The target is an antibiotic biosynthesis monooxygenase from Bacteroidota: MMVRISEIDILPEFLNEYNAILKEEAAASVQKEPGVIAIFPMSMKEQPNQIRIVEIYADSAAYRSHLKTPHFRHYKTSTQKMVRSLKLVDMNALDREAMLHIFRKLK

The starting binder is an antibody Fv: VH: EVQLVQSGAEVKKPGSSVKVSCKASGGIFKLLAISWVRQAPGQGLEWMGVINLDEDETNYAQKFQGRVTITADESTSTAYMELSSLRSEDTAVYYCARRDRNNYNRASWGQGTLVTVSS VL: NFMLTQPHSVSESPGKTVTISCTRSSGEGGLRNAQWYQQRPGSAPTTVIYEDGKRPSGVPDRFSGSIDSSSNSASLTISGLKTEDEADYYCQSNLILSNILVFGGGTKLTVL

Backbone model:
């Protein structure tokens, strides 16, 4: 299992457009790719241009396959002009069993 | 500290190929983007291409498309640049430059590899 | 993609201040994420400024960098010039999501 947090700073003039493209990309990825377990976008309450995305992939192969999809490539090309900075933070899942219970609580 | 150590100088004939190596130490090799940049005598820095190991992606400058191949061997933490159909104007110092995936801006440079193309 | 234009050469006396410009051609989003490299004769380039204005450890604070969005340009400023500062200086920016680097043509700094 591969877990990552993306830290993205978006130029303020593009924020609404970026959020729309990101929402479309996240939905397409989770719906179409069994190996994409989660793409969960968030923004900081006081700085909405500061985006945080929790990304969970089944494994490295699922991640590399995701990067080659048309919906991810569309996101990458469409949002290139909107991104001020990007930081990718690889994470360890400390409790995989708890994650299963968390997903059950969502309706 | 991250270090990049390149293979030694080479003398090549026109029409041949050269393969320059760049061994990385320090950091996590799979998280790197390794660029290749050359500098002909008296000229500026010219970006040739990049391999992003995390994304399994390569990009080449249009000028070198079709002649350059950039690869990597994760087991030896070594990137390679191969330039084919060499000409005299390919005489240059070839650099590898590493960028941290989480800080695309902070580069470390190899020492350079002189490739001389002569008859 | 875009191009970065630098003056071919600049010169100034020891102890003075010099500014080297780097102008981005056209392109959406403007110039951002500028790096500056120093290259002495016979040596590999070294980073003197990254992320527009940050200095790596070991680079003197007389080196500074800035971005001017209105002119779509970056600047490297070197104050208190020393003869050891005589070098070629390159600006570089990139397409952040694709790892494509763009270099300026370089500026030869002569310290007279």
């Amino acid at each position: 299992m591969m877990v990552r947090i993306s830290e993205i700073d978006i130029l303020p003039e593009f924020l609404n457009e970026y959020n729309a493209i990101l929402k479309e990309e996240a939905a397409a990825s989770v719906q179409k790719e069994p190996g994409v377990i989660a793409i969960f976008p968030m923004s900081m309450k006081e700085q909405p241009n500061q985006i945080r995305i929790v990304e969970i992939y089944a494994d490295s192969a699922a991640y590399r396959s995701h990067l080659k999809t048309p919906h991810f490539r569309h996101y990458k090309t469409s949002t290139q002009k909107m991104v001020r900075s990007l930081k990718l933070v690889d994470m360890n899942a400390l409790d995989r069993e708890a994650m299963l219970h968390i997903f059950r609580k969502l309706k | 500290e991250v270090q990049l150590v390149q293979s030694g100088a080479e003398v090549k004939k026109p029409g041949s190929s050269v393969k320059v190596s760049c061994k990385a130490s320090g950091g996590i090799f799979k998280l790197l983007a390794i660029s290749w940049v050359r500098q002909a005598p008296g000229q500026g820095l010219e970006w040739m291409g990049v391999i992003n190991l995390d994304e399994d992606e390569t990009n080449y400058a249009q000028k070198f498309q079709g002649r350059v191949t950039i690869t990597a061997d994760e087991s030896t933490s070594t990137a390679y640049m191969e330039l084919s159909s060499l000409r005299s104007e390919d005489t240059a110092v070839y650099y590898c430059a590493r960028r941290d995936r989480n800080n695309y801006n902070r580069a470390s440079w190899g020492q350079g590899t002189l490739v001389t193309v002569s008859s | 993609n875009f191009m970065l234009t630098q003056p071919h050469s600049v010169s100034e006396s020891p102890g003075k201040t010099v500014t080297i410009s780097c102008t981005r051609s056209s392109g959406e989003g403007g110039l951002r994420n500028a790096q500056w490299y120093q290259q002495r004769p016979g040596s590999a380039p070294t980073t003197v400024i990254y992320e527009d204005g940050k200095r790596p450890s070991g680079v003197p604070d007389r080196f500074s960098g800035s971005i001017d969005s209105s002119s779509n340009s970056a600047s490297l400023t070197i104050s208190g010039l020393k003869t050891e500062d005589e070098a070629d200086y390159y600006c570089q920016s990139n397409l952040i999501l694709s790892n494509i680097l763009v270099f300026g043509g370089g500026t030869k700094l002569t310290v007279l």

The site spans the target's strand from R84 to D90, nearby R4, and helical residues including Y63, R64, K76, Q80 and K81. Binder residues are marked VH or VL, with sequential numbering along each chain. Every structure and outcome here is computed, so the verdicts reflect predicted interface quality, not measured affinity.

## VH E57I and Y104W

What happens with VH E57I and Y104W? The modelled interface deteriorates, so the starting design remains the current lead. VH E57 in CDR-H2 forms a salt bridge with target K76, and VH Y104 in CDR-H3 rests on target L86. Isoleucine cannot make that bridge and tryptophan needs more room, but without a reliable pose the cause is uncertain.

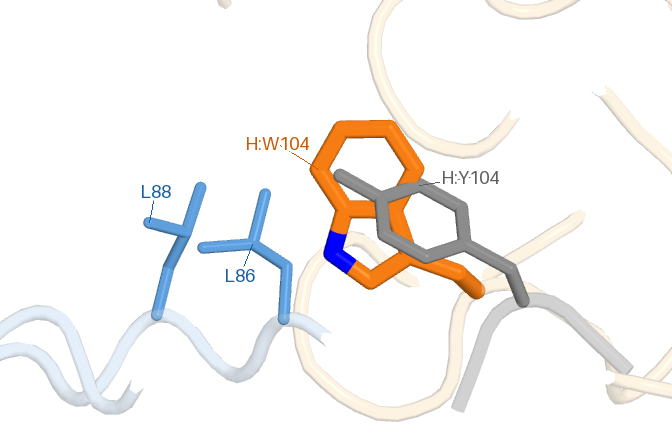
VH Y104W near target L86 and L88, with the old side chain gray, the new one orange and target residues blue. Throughout, dashed lines are the polar contacts of just the one model drawn; only those that persist from model to model count as bonds in the text.

## VH R101F and VL L97S

How do VH R101F and VL L97S fare? This candidate is inferior by the score and cannot be placed reliably. Phenylalanine cannot replace VH R101's salt bridge to target D90. In CDR-L3, serine offers little of the surface that VL L97 lays against target K76, Q80 and V83. Either change could matter.

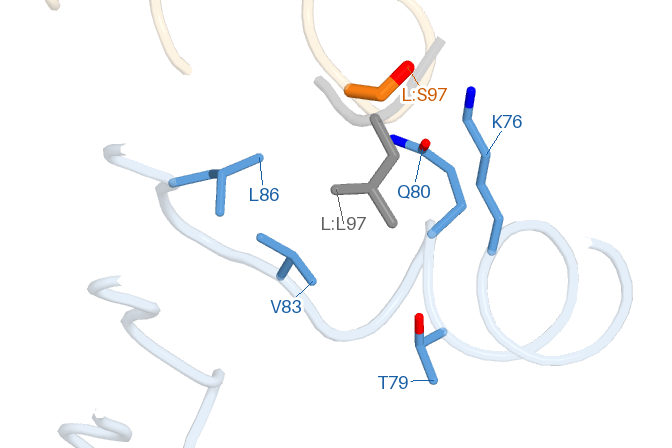
VL L97S, laid onto the earlier pose, with target K76, Q80 and V83.

## VH E55R and VL S98A

What about VH E55R with VL S98A? The candidate is expected to be a weaker binder. VH E55 lies against target L67 and pairs with target K76, while VL S98 only grazes the target. Arginine may be repelled by that lysine, though the new pose is too uncertain to tell.

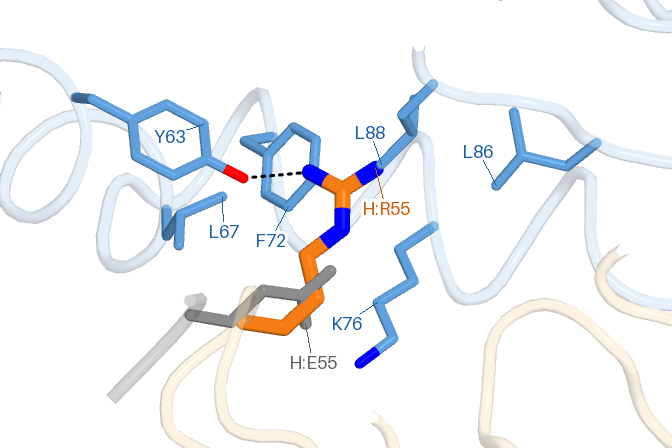
VH E55R among target Y63, L67 and K76.

## VH D54E, E55A and D56E

What comes of VH D54E, E55A and D56E in CDR-H2? The modelled interface improves, and this becomes the current lead. VH E54 keeps the salt bridge to target R4 and trades a hydrogen bond with target Y63 for packing, though it sits near the like-charged target D90. VH A55 gives up the bridge to target K76, but VH E56 adds one to target R64. Glutamate's extra reach plausibly suits these arginines, although no edit is tested alone.

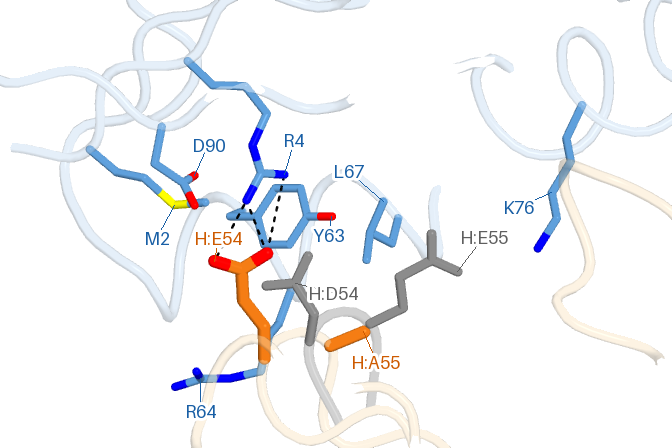
VH D54E and E55A with target R4, Y63, R64 and K76.

## VH R101H, Y104I and VL R32K

How does the model treat VH R101H and Y104I plus VL R32K? The modelled interaction gets weaker. VH H101 gains contacts with target L88 but replaces the salt bridge to target D90 with a hydrogen bond. VH I104 covers only target L86, whereas tyrosine spans L86 to L88, so a broad ring may fit better. In CDR-L1, VL K32 meets target L11 and K81 instead of V83 and R84.

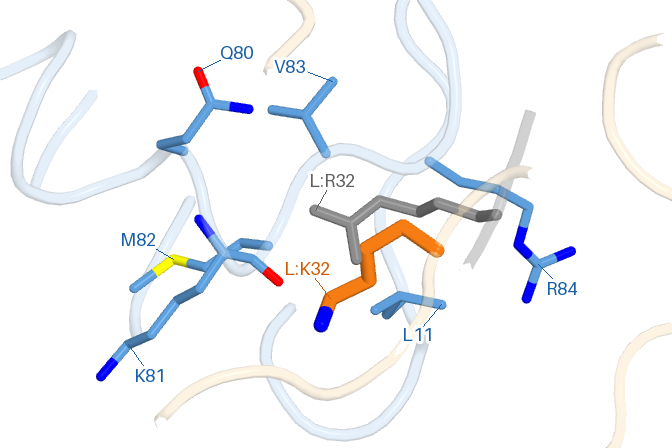
VL R32K with target L11, K81, V83 and R84.

## VL G29M and L97N

What do VL G29M and L97N do? The modelled interface deteriorates sharply, leaving no dependable pose. VL G29 only brushes target K81, but glycine may permit a loop shape that methionine resists. Polar asparagine may also be a poor substitute for VL L97 against target V83.

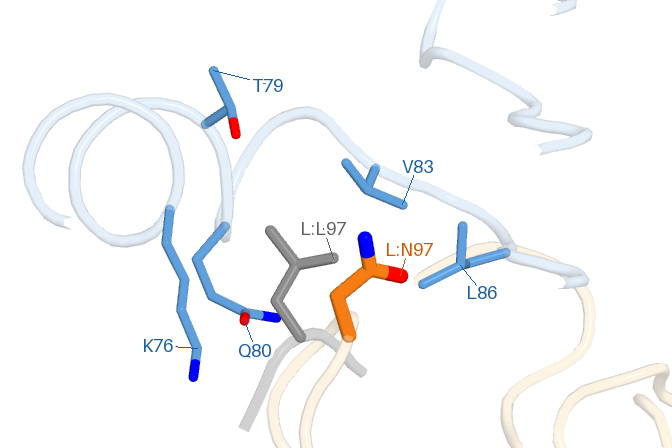
VL L97N, laid onto the earlier pose, with target K76, Q80 and V83.

## VH A55L and R101E

Where do VH A55L and R101E leave the design? It is far inferior by the score. VH R101 pairs with target D90, which glutamate would probably repel. Leucine may also crowd target Y63, R64 and L67, which VH A55 just skims. There is no trustworthy pose to check either idea.

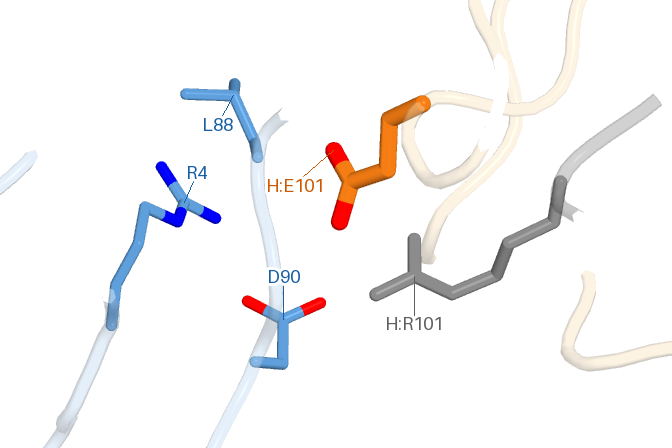
VH R101E, laid onto the earlier pose, with target R4, L88 and D90.

## VL N33Y and S98F

What follows from VL N33Y and S98F? The modelled interaction gets stronger, and both edits join the current lead. The small polar originals hardly reach the target. Now VL Y33 rests on target S85, and VL F98 lies across target K76, T77 and Q80. The rings probably fill unused space, since even lysine and glutamine offer carbon stems to pack against. VH R101 and N102 also gain backbone hydrogen bonds with target L88.

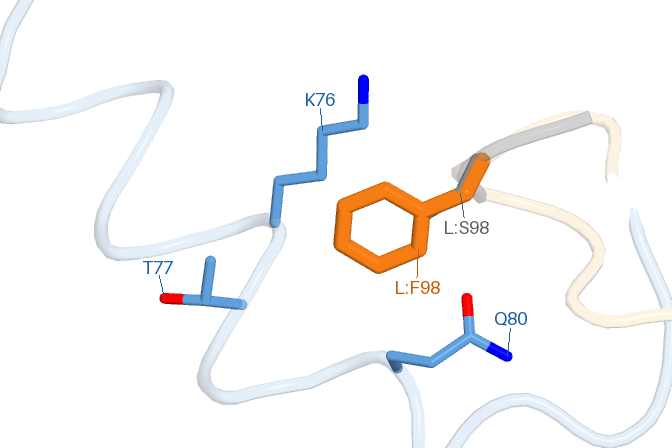
VL S98F beside target K76, T77 and Q80.

## VH L53I, R101H and N102S

How do VH L53I, R101H and N102S compare? The modelled interface is about level, and the current lead stays. VH position 53 makes no lasting contact either way. VH H101 and S102 lose their predecessors' bonds to target Y63, L88 and D90. New contacts elsewhere, including a salt bridge from VL R32 to target E13, may compensate.

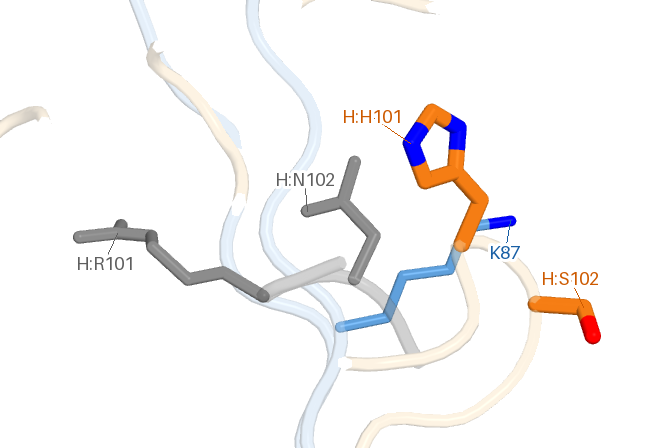
VH R101H and N102S near target K87, with the old binder laid onto the new pose.

## VL E28M and L31D

What is the effect of VL E28M and L31D in CDR-L1? The candidate is superior by the score and becomes the current lead. VL M28 settles against target K81, which glutamate only grazed in the previous lead, while VL D31 just reaches target L11 and R84.

CDR-H3 contacts change too. VH N102 loses its backbone bond to target L88, but VH Y104 gains one with target L86, and VH N105 hydrogen-bonds to the backbone of target R84. Some of the benefit may therefore be indirect.

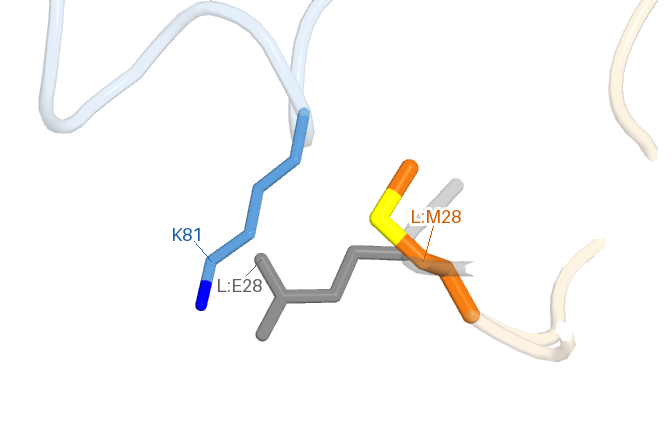
VL E28M beside target K81.

## VH N103L and Y104S

What happens with VH N103L and Y104S? The candidate is expected to be a much weaker binder. VH Y104 covers target L86 to L88 and VH N103 brushes target L86, but neither replacement keeps a steady contact. New salt bridges to target K76 and R84 apparently cannot make up for this.

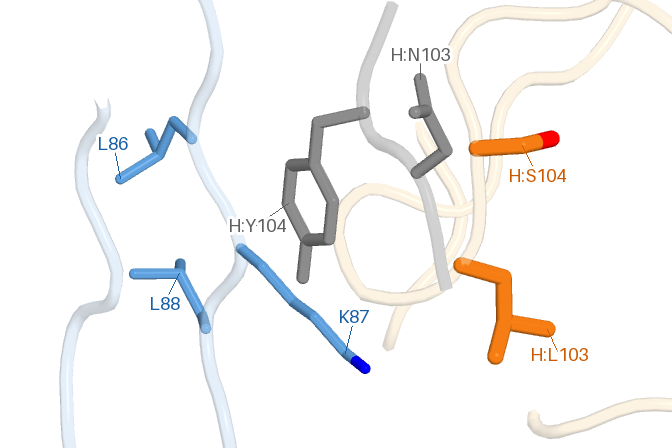
VH Y104S and N103L with target L86, K87 and L88.

## VH N102S, N103L and A107I

How about VH N102S, N103L and A107I? The modelled interaction gets far weaker. These positions have little or no target contact before or after. Yet VH Y104 and N105 lose their hydrogen bonds to the target backbone, suggesting a change in loop shape.

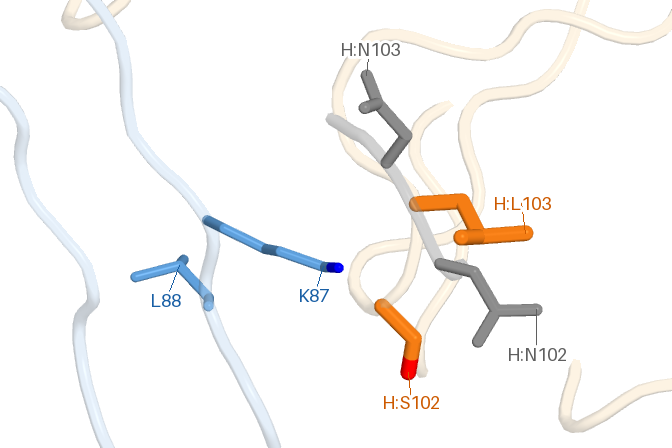
VH N102S and N103L near target K87 and L88, with the old binder laid onto the new pose.

## VH N102S and N103L

And VH N102S and N103L on their own? The modelled interface again deteriorates greatly, so VH A107I is not needed for the drop. Direct contacts change little, but VH Y104 again loses its backbone bond to target L86. VH N103L is the likelier cause, since VH N102S appeared in a neutral candidate, albeit on an earlier lead.

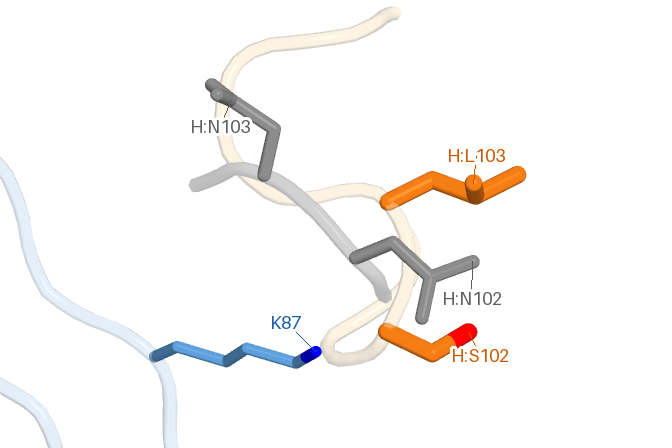
VH N102S and N103L near target K87.

## VH K30S and R101H

What do VH K30S and R101H bring? The result is far inferior by the score. In CDR-H1, serine removes a positive charge near target R64. Histidine bonds to target L88 and D90, where the current lead's arginine makes only glancing contact. Both look helpful locally, but VH Y104 loses its backbone bond to target L86 and VH L31 leaves target D90, which may outweigh the gains.

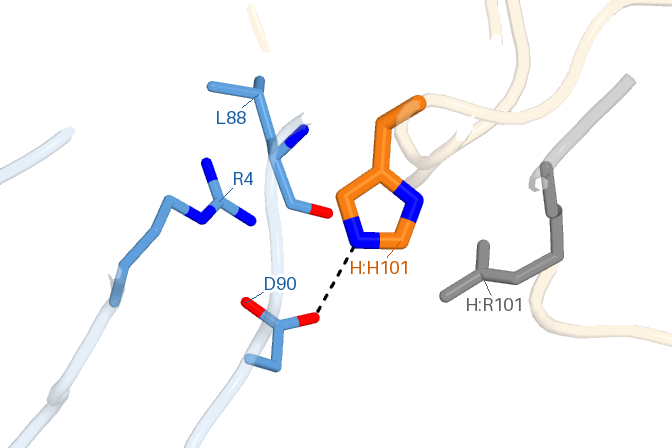
VH R101H with target R4, L88 and D90, the old binder laid onto the new pose.

## VH L31H, R101H and VL L95E

How do VH L31H and R101H fare with VL L95E? A much weaker binder is expected, and no pose is convincing. VH L31 rests on target D90 and VL L95 on target Q80, while VH R101 hardly engages. Making both leucines polar may cost packing, but the edits cannot be separated.

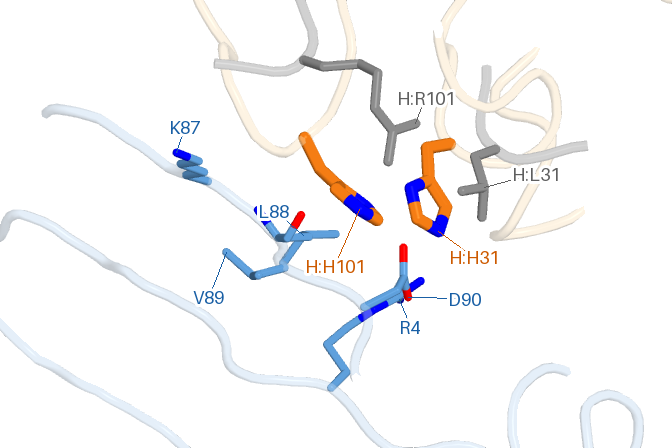
VH R101H and L31H, laid onto the earlier pose, with target R4, K87, L88 and D90.

## The resulting design

The best design carries VH D54E, E55A and D56E with VL E28M, L31D, N33Y and S98F: VH: EVQLVQSGAEVKKPGSSVKVSCKASGGIFKLLAISWVRQAPGQGLEWMGVINLEAEETNYAQKFQGRVTITADESTSTAYMELSSLRSEDTAVYYCARRDRNNYNRASWGQGTLVTVSS VL: NFMLTQPHSVSESPGKTVTISCTRSSGMGGDRYAQWYQQRPGSAPTTVIYEDGKRPSGVPDRFSGSIDSSSNSASLTISGLKTEDEADYYCQSNLILFNILVFGGGTKLTVL

It is far superior to the start by the score, and its interface is predicted with moderate confidence.

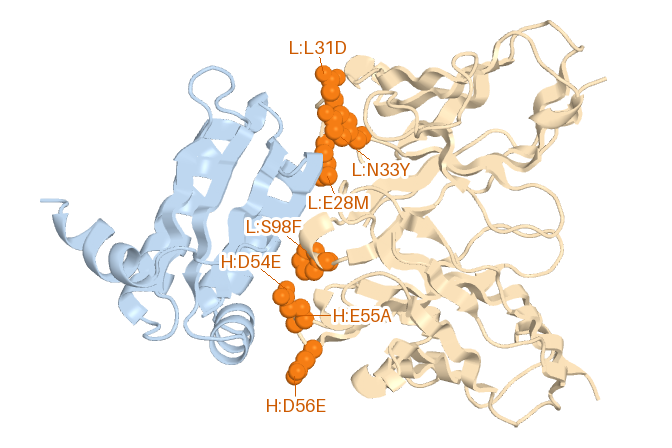
The final complex, with the target pale blue, the binder pale orange and changed side chains as orange spheres.

The predictions favor a binder that combines charge pairing with broad packing. Glutamates at VH 54 and 56, flanking a small alanine, meet target R4 and R64. Tyrosine at VH 104 covers target L86 to L88 and, with VH N105, bonds to the strand's backbone. Hydrophobic VL L95, I96, L97 and F98 cover the target around K76, Q80 and V83, while VL M28 and Y33 extend the packing to target K81 and R84.

With the caveat that every edit came with others, the predictions disfavor polar replacements for the leucines at VH 31, VL 95 and VL 97, arginine at VH 55, glutamate at VH 101 and leucine at VH 103. They also favor keeping VH Y104 bonded to the target strand over gaining extra salt bridges elsewhere.